# Reading a helical minibinder against a methyltransferase, one candidate at a time

Our target today is a class I SAM-dependent methyltransferase from Actinomycetes, an enzyme of the family that moves methyl groups from S-adenosylmethionine onto other molecules. The chain shown may be one domain of it.

Target sequence: MLRALGALRRKTDYRRWAEPRNIYASWESRSRRAAELIPNGSRVIEFGAAKRVLERHLDPSCTYVPSDIVDRGPGTIVADLNDRPLPDFEPGTYDVAVFMGVLEYIEELPTLVDWLAERFPTCVASYACAPANAHALRAAREKVMRLQHGWMNSYTDGELRSLFTDRGYVCRHEESWENQRMFVFSQLPSSS

The binder is a 63-residue minibinder: two helices joined by a loop.

Starting binder sequence: STRSKIIEVIIIIPELLEVVRNRIRRIDDGDDDGNPYRAERSLPRIIRYAIKIAIEFIRDVFK

Here is the predicted structure of the unmutated complex.
């Protein structure tokens, strides 16, 4: 008998928010940390730019282009990463693509990473990784809980890394941020 | 067993339906915190993913 049939503990979207003022402080700290991981002089594009918090924390030598599924002010590239075709960015236009709390909303994340690998030498991303599971029921419950937030994929830490490393990226850095992970994925540089 | 596998499905399906119902309610109430990935445009995608969860789970349980 499967003892894992116990009642599913649900968390509402509101419990992930400590309080409205705390959610903005958390986004500030996440973006501040992401900026610290981005090399000086980088040409940066941020997908899911939201309130453009990253822009305020980037080293002044960086350039910054916001992208989001809605207009976020001057220079925004309006694009929905779940729409096809994905935007045609010429390779070599940007050094770093940034995803702070965005990859969870992507229906076909492997396809998005294929598109990234052809265009962006470095990706800096946060992701709310699913716990490693051996049970089908536990994995399904995790997906149900994630869907409560509108998250349309569910990868463990290792699975998320593999999406990028299978496509020519190297994981140069990873760390925990609150209940999420942050990663820096880079392609190997050309010979100088 | 088959009976245990059916019980697991009976647990998951109502939870998926409740998630979809909650998402619709939040859209109707305007309670998406301004996040366009949670807005009405994403509802068809959320429903499609809920169906995918159910199909994949049934496949895994009865495999």
């Amino acid at each position: 008998m499967l003892r894992a049939l116990g009642a599913l503990r649900r968390k509402t979207d509101y419990r992930r928010w400590a309080e409205p003022r705390n959610i903005y402080a958390s986004w500030e700290s996440r973006s501040r940390r992401a900026a610290e991981l981005i090399p000086n002089g980088s040409r940066v594009i941020e997908f899911g730019a939201a309130k453009r918090v990253l822009e305020r924390h980037l080293d002044p030598s960086c350039t910054y282009v916001p992208s989001d599924i809605v207009d976020r002010g001057p220079g925004t590239i309006v694009a929905d990463l779940n729409d096809r075709p994905l935007p045609d960015f010429e390779p070599g236009t940007y050094d770093v693509a940034v995803f702070m709390g965005v990859l969870e909303y992507i229906e076909e994340l492997p396809t998005l990473v294929d598109w990234l690998a052809e265009r962006f030498p470095t990706c800096v991303a946060s992701y709310a990784c699913a716990p490693a599971n051996a049970h089908a029921l536990r994995a399904a419950r995790e997906k149900v809980m994630r869907l409560q937030h509108g998250w349309m994929n569910s990868y463990t830490d290792g699975e998320l890394r593999s999406l990028f490393t299978d496509r020519g990226y190297v994981c140069r850095h990873e760390e925990s941020w609150e209940n999420q992970r942050m990663f820096v994925f880079s392609q190997l540089p050309s010979s100088s | 067993s088959t009976r245990s596998k059916i019980i697991e499905v009976i647990i998951i399906i109502p939870e998926l339906l409740e998630v979809v119902r909650n998402r619709i309610r939040r859209i109707d109430d305007g309670d998406d915190d301004g996040n366009p990935y949670r807005a009405e445009r994403s509802l068809p995608r959320i429903i499609r993913y809920a169906i995918k969860i159910a199909i994949e789970f049934i496949r895994d349980v009865f495999k």

Let's look at the site. One target helix offers a greasy stripe, Leu137, Ala140, Val144 and Leu147, edged by the basic residues Arg141 and Lys143. Nearby loops bring acids, Asp80, Asp83 and Glu107, along with Tyr105 and the stretch from Gly150 to Asn153. The binder lays helix 1 and helix 2 along the stripe, while its loop reaches toward Ile69, Val70 and Tyr105.

Everything I say about structure and binding is computed by a prediction model, not measured, and real binding may differ. Each candidate carries its mutations on the running best, which for now is the starting design. Try to guess each result before I give it.

## 1. I12M/R45Q

Binder Ile12, on helix 1, packs against target Leu137, Ala140 and Arg141. Binder Arg45, on helix 2, makes salt bridges with Asp80, Asp83 and Glu107 and also lies against Asn82 and Met152. The candidate makes the first Met and the second Gln.

Computed binding goes down, and the starting design stays the running best. Met12 still packs on the helix, trading Leu137 for Val144. Gln45 keeps Glu107 and Met152 but loses all three salt bridges. Gln has no charge to offer those acids, which probably hurts, though the pair doesn't separate the two mutations.

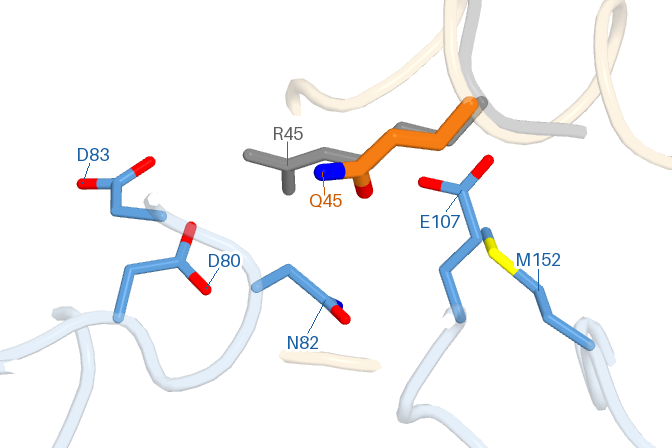
Close-up of R45Q with target residues Asp80, Asn82, Asp83, Glu107 and Met152; the old side chain is gray, the new one orange and the target blue. These views use one predicted model apiece and draw its polar contacts as dashes; the text goes by what most predictions agree on, which may be fewer bonds.

## 2. I53W/E56Y

Further along helix 2, binder Ile53 packs on target Lys143, and binder Glu56 forms a salt bridge with that same lysine. Here Ile53 becomes Trp and Glu56 becomes Tyr.

Computed binding drops steeply, so the candidate is set aside. Trp53 does find more surface, touching Ala140, Lys143 and Val144, but Tyr56 has no steady partner. Nearby, Ile46 loses Leu147 and Phe57 loses Ala136. A likely factor is that Tyr cannot replace the negative charge facing Lys143; the bulk of Trp may matter too.

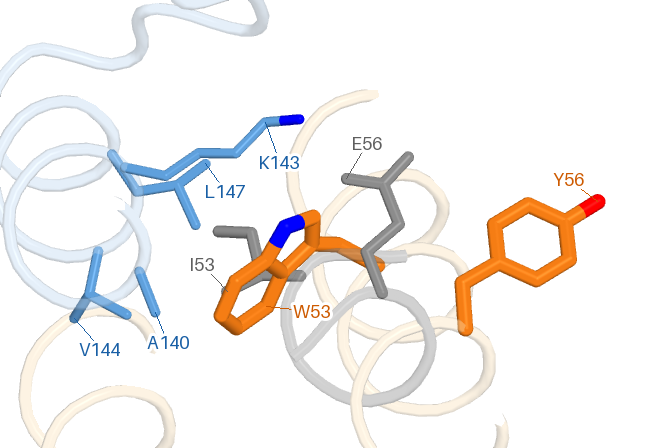
Close-up of I53W/E56Y with target residues Ala140, Lys143, Val144 and Leu147.

## 3. E8I/R26E

Binder Glu8, early in helix 1, rests on target Leu137. Binder Arg26, at the far end of that helix, has no steady contact. The mutations put Ile at 8 and Glu at 26, one swapping charge for grease, the other reversing a charge.

Computed binding stays about level, and the running best is unchanged. Ile8 packs on Ala136 and Leu137, and Glu26 gains a hydrogen bond to Gln148. Against that, Arg23 gives up its hydrogen bond to the backbone of Gln148, and Arg45 its salt bridge with Glu107. These gains and losses may roughly cancel.

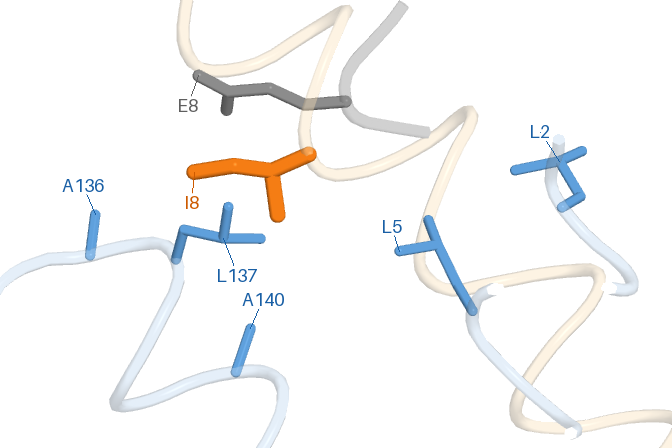
Close-up of E8I with target residues Leu2, Leu5, Ala136, Leu137 and Ala140.

## 4. R41I/I53D

Binder Arg41, at the start of helix 2, makes salt bridges with target Asp80 and Asp83. Ile53 we have met, packed on Lys143. This candidate has Ile at 41 and Asp at 53.

Computed binding falls a long way, and the mutations are not kept. Ile41 turns to Tyr105, Gly150 and Met152, while Asp53 still lies against Lys143. The loop also loses two hydrogen bonds, from Asn35 to Tyr105 and from Arg38 to the backbone of His149. Ile cannot pair with the acids Arg41 served, a plausible part of the loss, but Asp53 could share the blame.

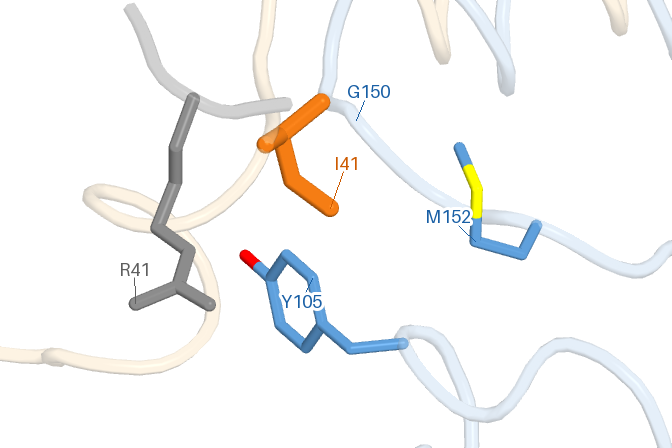
Close-up of R41I, with the old binder laid onto the new pose, and target residues Tyr105, Gly150 and Met152.

## 5. I7E/R48I

Binder Ile7 has no steady target contact. Binder Arg48, on helix 2, forms a salt bridge with target Glu107. The mutations bring Glu to 7 and Ile to 48.

Down goes computed binding, and the running best stands. Neither new side chain has a steady contact. Arg45 also loses its salt bridge with Asp80 and its packing on Met152. The simplest inference is that Glu107 misses its positive partner, although I7E is not ruled out as a contributor.

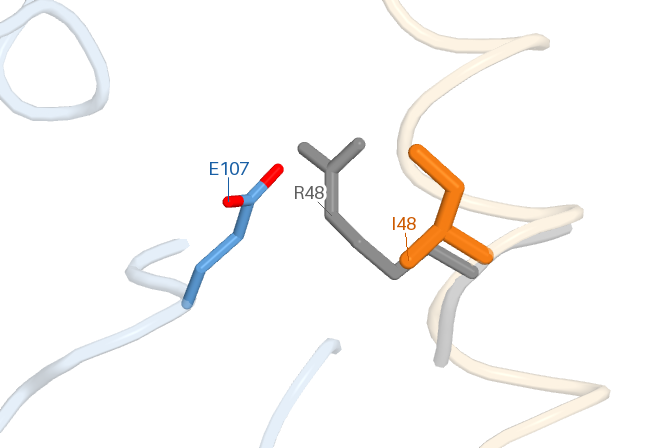
Close-up of R48I with target residue Glu107.

## 6. N22Q/Y49I

Binder Asn22, on helix 1, just brushes target Gln148. Binder Tyr49, in the middle of helix 2, packs on Leu147, Met152 and Asn153. The candidate carries Gln at 22 and Ile at 49.

Computed binding goes down, so neither mutation is carried forward. Gln22 does no more than Asn22 did. Ile49 holds Leu147 and Met152 and picks up Glu107, but leaves Asn153. The pose moves, and Arg23 loses its hydrogen bond to the backbone of Gln148. Ile is shorter than Tyr and has no polar group, which may leave this spot less well filled.

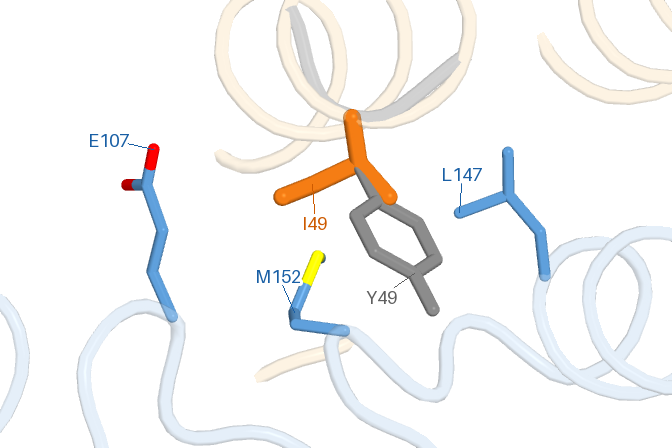
Close-up of Y49I, with the old binder laid onto the new pose, and target residues Glu107, Leu147 and Met152.

## 7. Y37V/K52R

Binder Tyr37, in the loop, packs on target Ile69 and Tyr105. Binder Lys52, on helix 2, lies near Glu108 with little contact. Val replaces the Tyr, and Arg replaces the Lys.

The result is about level, and the running best remains as it was. Val37 packs only on Val70, and the shifted pose costs Asn35 its hydrogen bond to Tyr105 and Pro36 its packing on Ile69 and Val70. On the other side, Arg52 forms a salt bridge with Glu108. That new charge pair may offset the thinner loop.

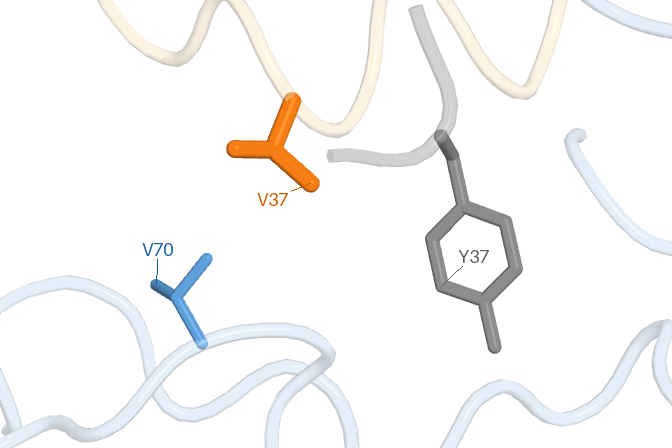
Close-up of Y37V, with the old binder laid onto the new pose, and target residue Val70.

## 8. I7S/Y49R

Back to two positions we know: Ile7, without a steady contact, and Tyr49, packed on target Leu147, Met152 and Asn153. This time they become Ser and Arg.

Computed binding is about unchanged, and the candidate is not adopted. Ser7 still touches nothing steadily. Arg49 packs on Leu147 and Met152 and adds a hydrogen bond to the backbone of Met152. Arg is long enough to cover the same patch and polar enough to add that bond, which may be why it holds up where Ile49 came with a loss.

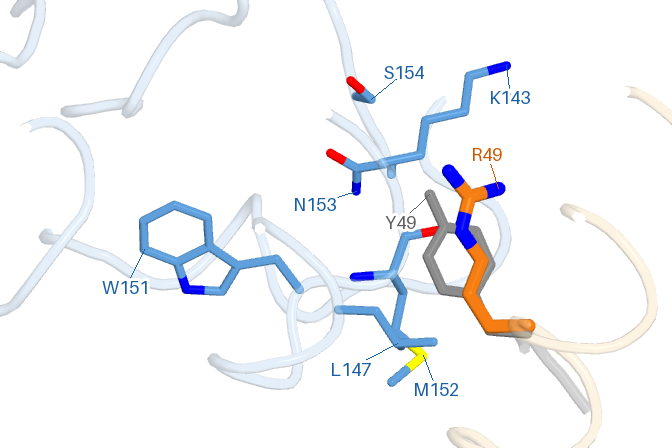
Close-up of Y49R with target residues Lys143, Leu147, Trp151, Met152, Asn153 and Ser154.

## 9. E18L/R45K

Binder Glu18, on helix 1, sits close to target Arg10 without much contact. Arg45 is the residue with three salt bridges, to Asp80, Asp83 and Glu107. The mutations are Leu at 18 and Lys at 45, the second preserving the positive charge.

Computed binding goes down, and the starting design still leads. Leu18 packs on Leu5 and Arg9. Lys45 keeps Glu107 but not Asp80 or Asp83. Charge alone may not be enough here: Lys has a smaller charged group than Arg, so it may serve fewer acids at once. Losing Glu18 could also matter.

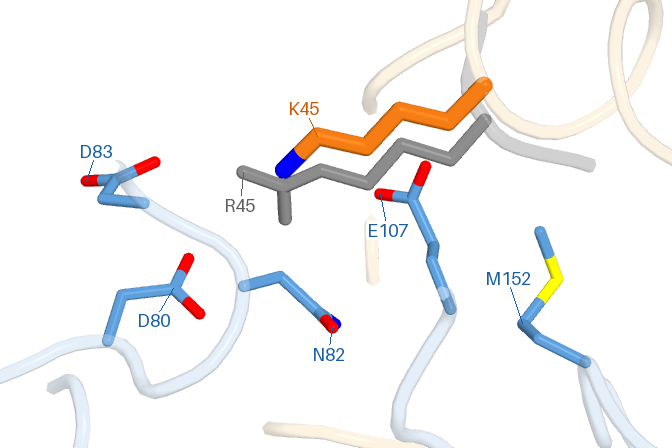
Close-up of R45K with target residues Asp80, Asn82, Asp83, Glu107 and Met152.

## 10. V19A/R26E

Binder Val19, on helix 1, packs on target Leu147 and Gln148, and Arg26 has no steady contact. The candidate trims Val19 to Ala and puts Glu at 26.

Computed binding goes up, and this candidate becomes the running best. Ala19 now only grazes Val144, Leu147 and Gln148, and Glu26 lies loosely near Tyr14 and Gln148. Around them the pose moves: Asn22 packs on Gln148, and Arg23 packs on Gln148 and Gly150 in place of its backbone hydrogen bond. The smaller Ala may make room for this, but the pair leaves the credit undivided.

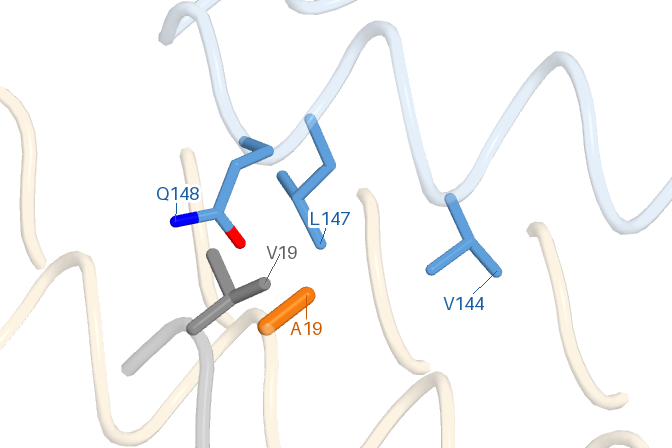
Close-up of V19A with target residues Val144, Leu147 and Gln148.

## 11. R38V/A50W

From here, V19A and R26E are in the background. Binder Arg38, in the loop, packs on target Tyr105 and hydrogen-bonds to the backbone of His149. Binder Ala50, on helix 2, lightly touches Leu147. They become Val and Trp.

Computed binding drops steeply, and the running best is kept. Val38 packs on Tyr105 and Gly150 but cannot make the hydrogen bond. Trp50 packs on Leu147, yet Asn22 and Arg23 lose their packing on Gln148. Trp is far larger than Ala and may crowd the helices; the lost Arg38 bond is an equally fair suspect.

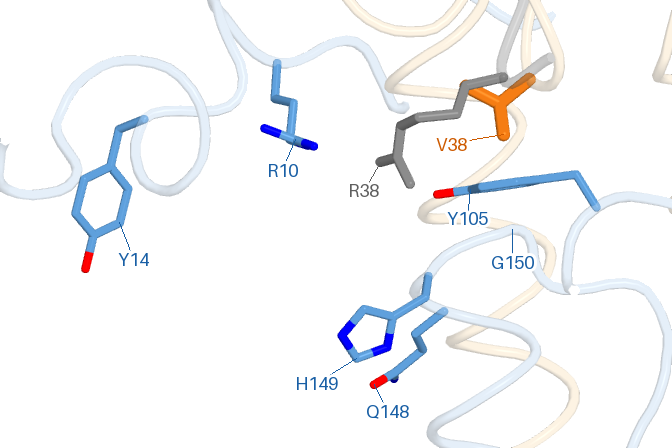
Close-up of R38V with target residues Arg10, Tyr14, Tyr105, Gln148, His149 and Gly150.

## 12. I11S/D31N

Binder Ile11, on helix 1, has slight contact with target Arg141, and binder Asp31, in the loop, has slight contact with Arg10. Both become polar and uncharged, Ser and Asn.

Computed binding holds about level, so the running best is not replaced. Ser11 skims Leu137 and Arg141, and Asn31 has no steady contact. The backbone of Gly34 gains a hydrogen bond to Arg72, while Asn22 loses its packing on Gln148. Both old side chains did little at the interface, so there was probably little to lose.

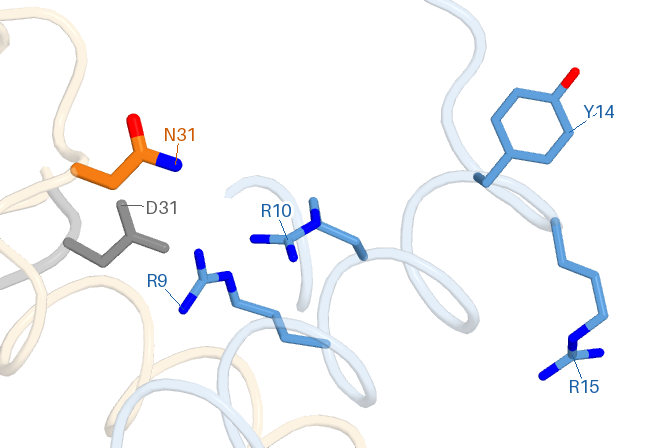
Close-up of D31N with target residues Arg9, Arg10, Tyr14 and Arg15.

## 13. E15N/N35D

Binder Glu15, on helix 1, packs on target Arg141 and forms a salt bridge with it. Binder Asn35, in the loop, hydrogen-bonds to Tyr105. The mutations remove a charge at 15 and add one at 35.

Again the prediction is about level, and nothing is carried forward. Asn15 only grazes Val144, and Asp35 leaves Tyr105 for a light touch on Trp27. But the pose moves, and Arg38 finds hydrogen bonds to the backbones of Gly48 and Gly101. Those may compensate for what the two mutations give up.

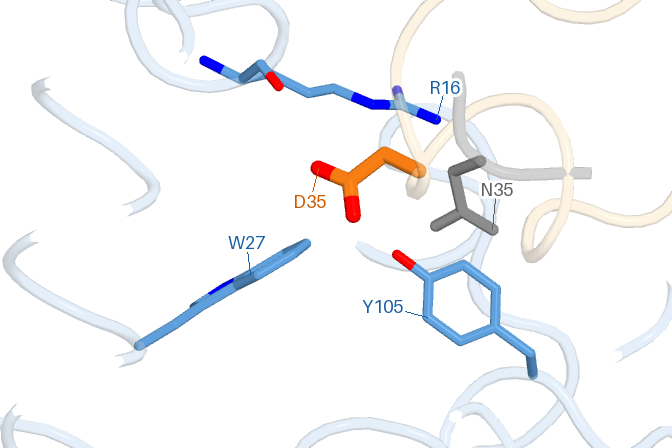
Close-up of N35D with target residues Arg16, Trp27 and Tyr105.

## 14. R45W/Y49V

In the running best, Arg45 makes salt bridges with target Asp80 and Asp83 and packs on Asn82, Glu107 and Met152. Tyr49 packs on Met152 and Asn153. Here they become Trp and Val.

Computed binding falls heavily, and the candidate is dropped. Trp45 packs on Leu147 and Met152, Val49 on Leu147 alone, and Asn35 loses its hydrogen bond to Tyr105. Trp offers surface but no charge for the acids, and Val is much smaller than Tyr. Either could account for the fall.

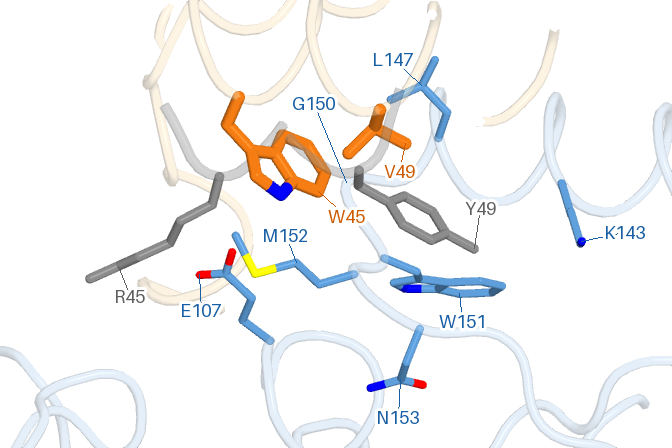
Close-up of R45W/Y49V with target residues Glu107, Lys143, Leu147, Gly150, Trp151, Met152 and Asn153.

## 15. E8Q/D32N

Glu8 packs on target Leu137, and binder Asp32, in the loop, has no steady contact. Each loses its negative charge and little else, becoming Gln and Asn.

Computed binding goes up, and both mutations join the running best. Gln8 packs on Leu137 just as Glu8 did, and Asn32 still has no steady partner. The contacts do not explain the gain, nor do they say which mutation brings it.

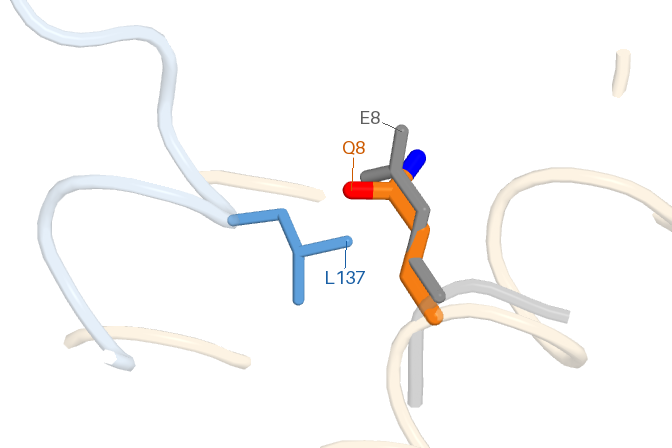
Close-up of E8Q with target residue Leu137.

## 16. S42E/Y49R

Binder Ser42, near the start of helix 2, has a faint contact with target Met152. Tyr49 packs on Leu147, Trp151, Met152 and Asn153. They become Glu and Arg.

Computed binding is about the same, and the running best keeps its place. Glu42 sits close to Asp80, like charge near like. Arg49 keeps all but Trp151 and hydrogen-bonds to the backbone of Met152, while Asn35 loses Tyr105. As before, a long polar Arg seems able to stand in for Tyr.

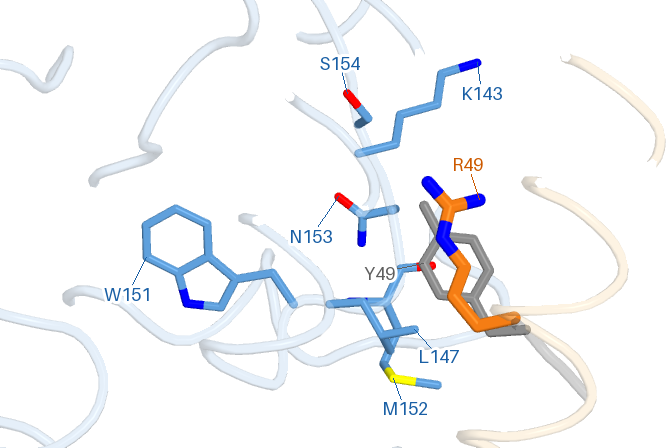
Close-up of Y49R with target residues Lys143, Leu147, Trp151, Met152, Asn153 and Ser154.

## 17. S42E/E56D

Glu42 returns, this time with a change at Glu56, which holds its salt bridge to target Lys143. Asp keeps the charge there on a shorter side chain.

Computed binding goes down, and the running best stands. Glu42 has no steady contact, and Asp56 hardly reaches Lys143. The loop suffers too, with Asn35 losing Tyr105 and Pro36 losing Ile69 and Val70. Since S42E was level beside Y49R, the shorter Asp is the likelier weak point, though not a proven one.

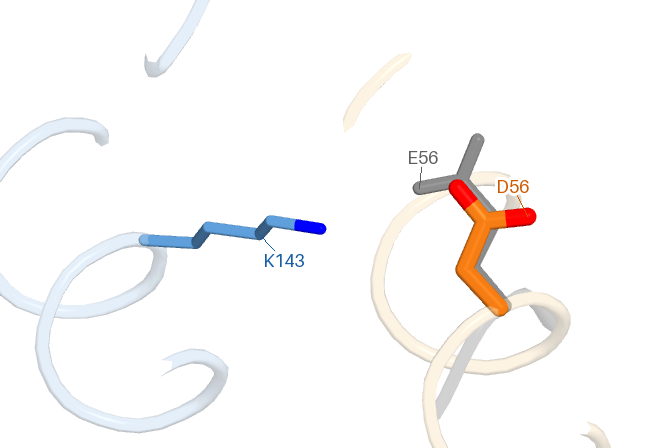
Close-up of E56D with target residue Lys143.

## The design that leads at the end

The overall best is the running best from candidate 15. It differs from the start by four mutations, E8Q, V19A, R26E and D32N, and its computed binding is better than the starting design's.

Final binder sequence: STRSKIIQVIIIIPELLEAVRNRIREIDDGDNDGNPYRAERSLPRIIRYAIKIAIEFIRDVFK

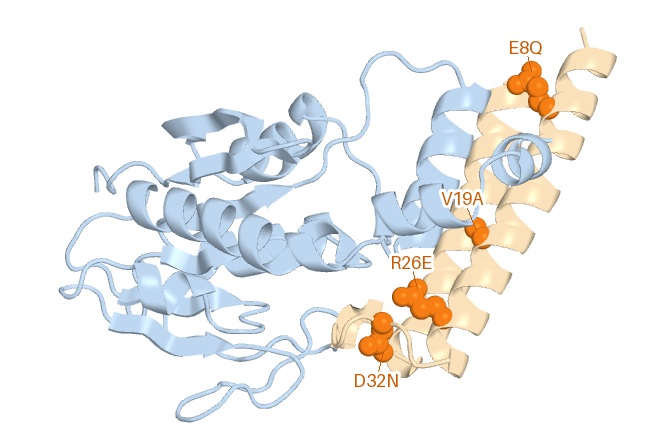
The whole final complex, target pale blue and binder pale orange, with the side chains that differ from the start shown as orange spheres.

## What this target wants from a binder

The predictions favor a helix 2 that brings positive charge to the target's acids. Position 45 is the clearest case: Gln, Lys and Trp all came with losses, so Arg is the choice there, even though each had a companion mutation. Arg41 and Arg48, facing Asp80, Asp83 and Glu107, point the same way on one trial each.

At the other end of helix 2, Lys143 favors a negative charge with enough reach. Glu56 fits; Tyr and the shorter Asp both accompanied losses. Its neighbor Ile53 is best left alone, since Trp and Asp each appeared in steep drops, never tested by themselves.

Position 49 wants a long side chain that covers Leu147 and Met152. Tyr does this and Arg holds level twice, whereas Ile and Val coincided with losses. In the loop, Arg38 is worth keeping for its bond to the backbone of His149, with the doubt that its only replacement came beside a bulky Trp at 50. Tyr37 and Asn35 look more forgiving.

Helix 1 packs on the stripe through Ile12 and Leu16, and the predictions favor a small Ala at 19 and an uncharged Gln at 8, each credited only together with its partner mutation. What to avoid, then, is trading a matched charge for grease or bulk: extra surface from a large side chain did not rescue any candidate that lost its charge pairs here.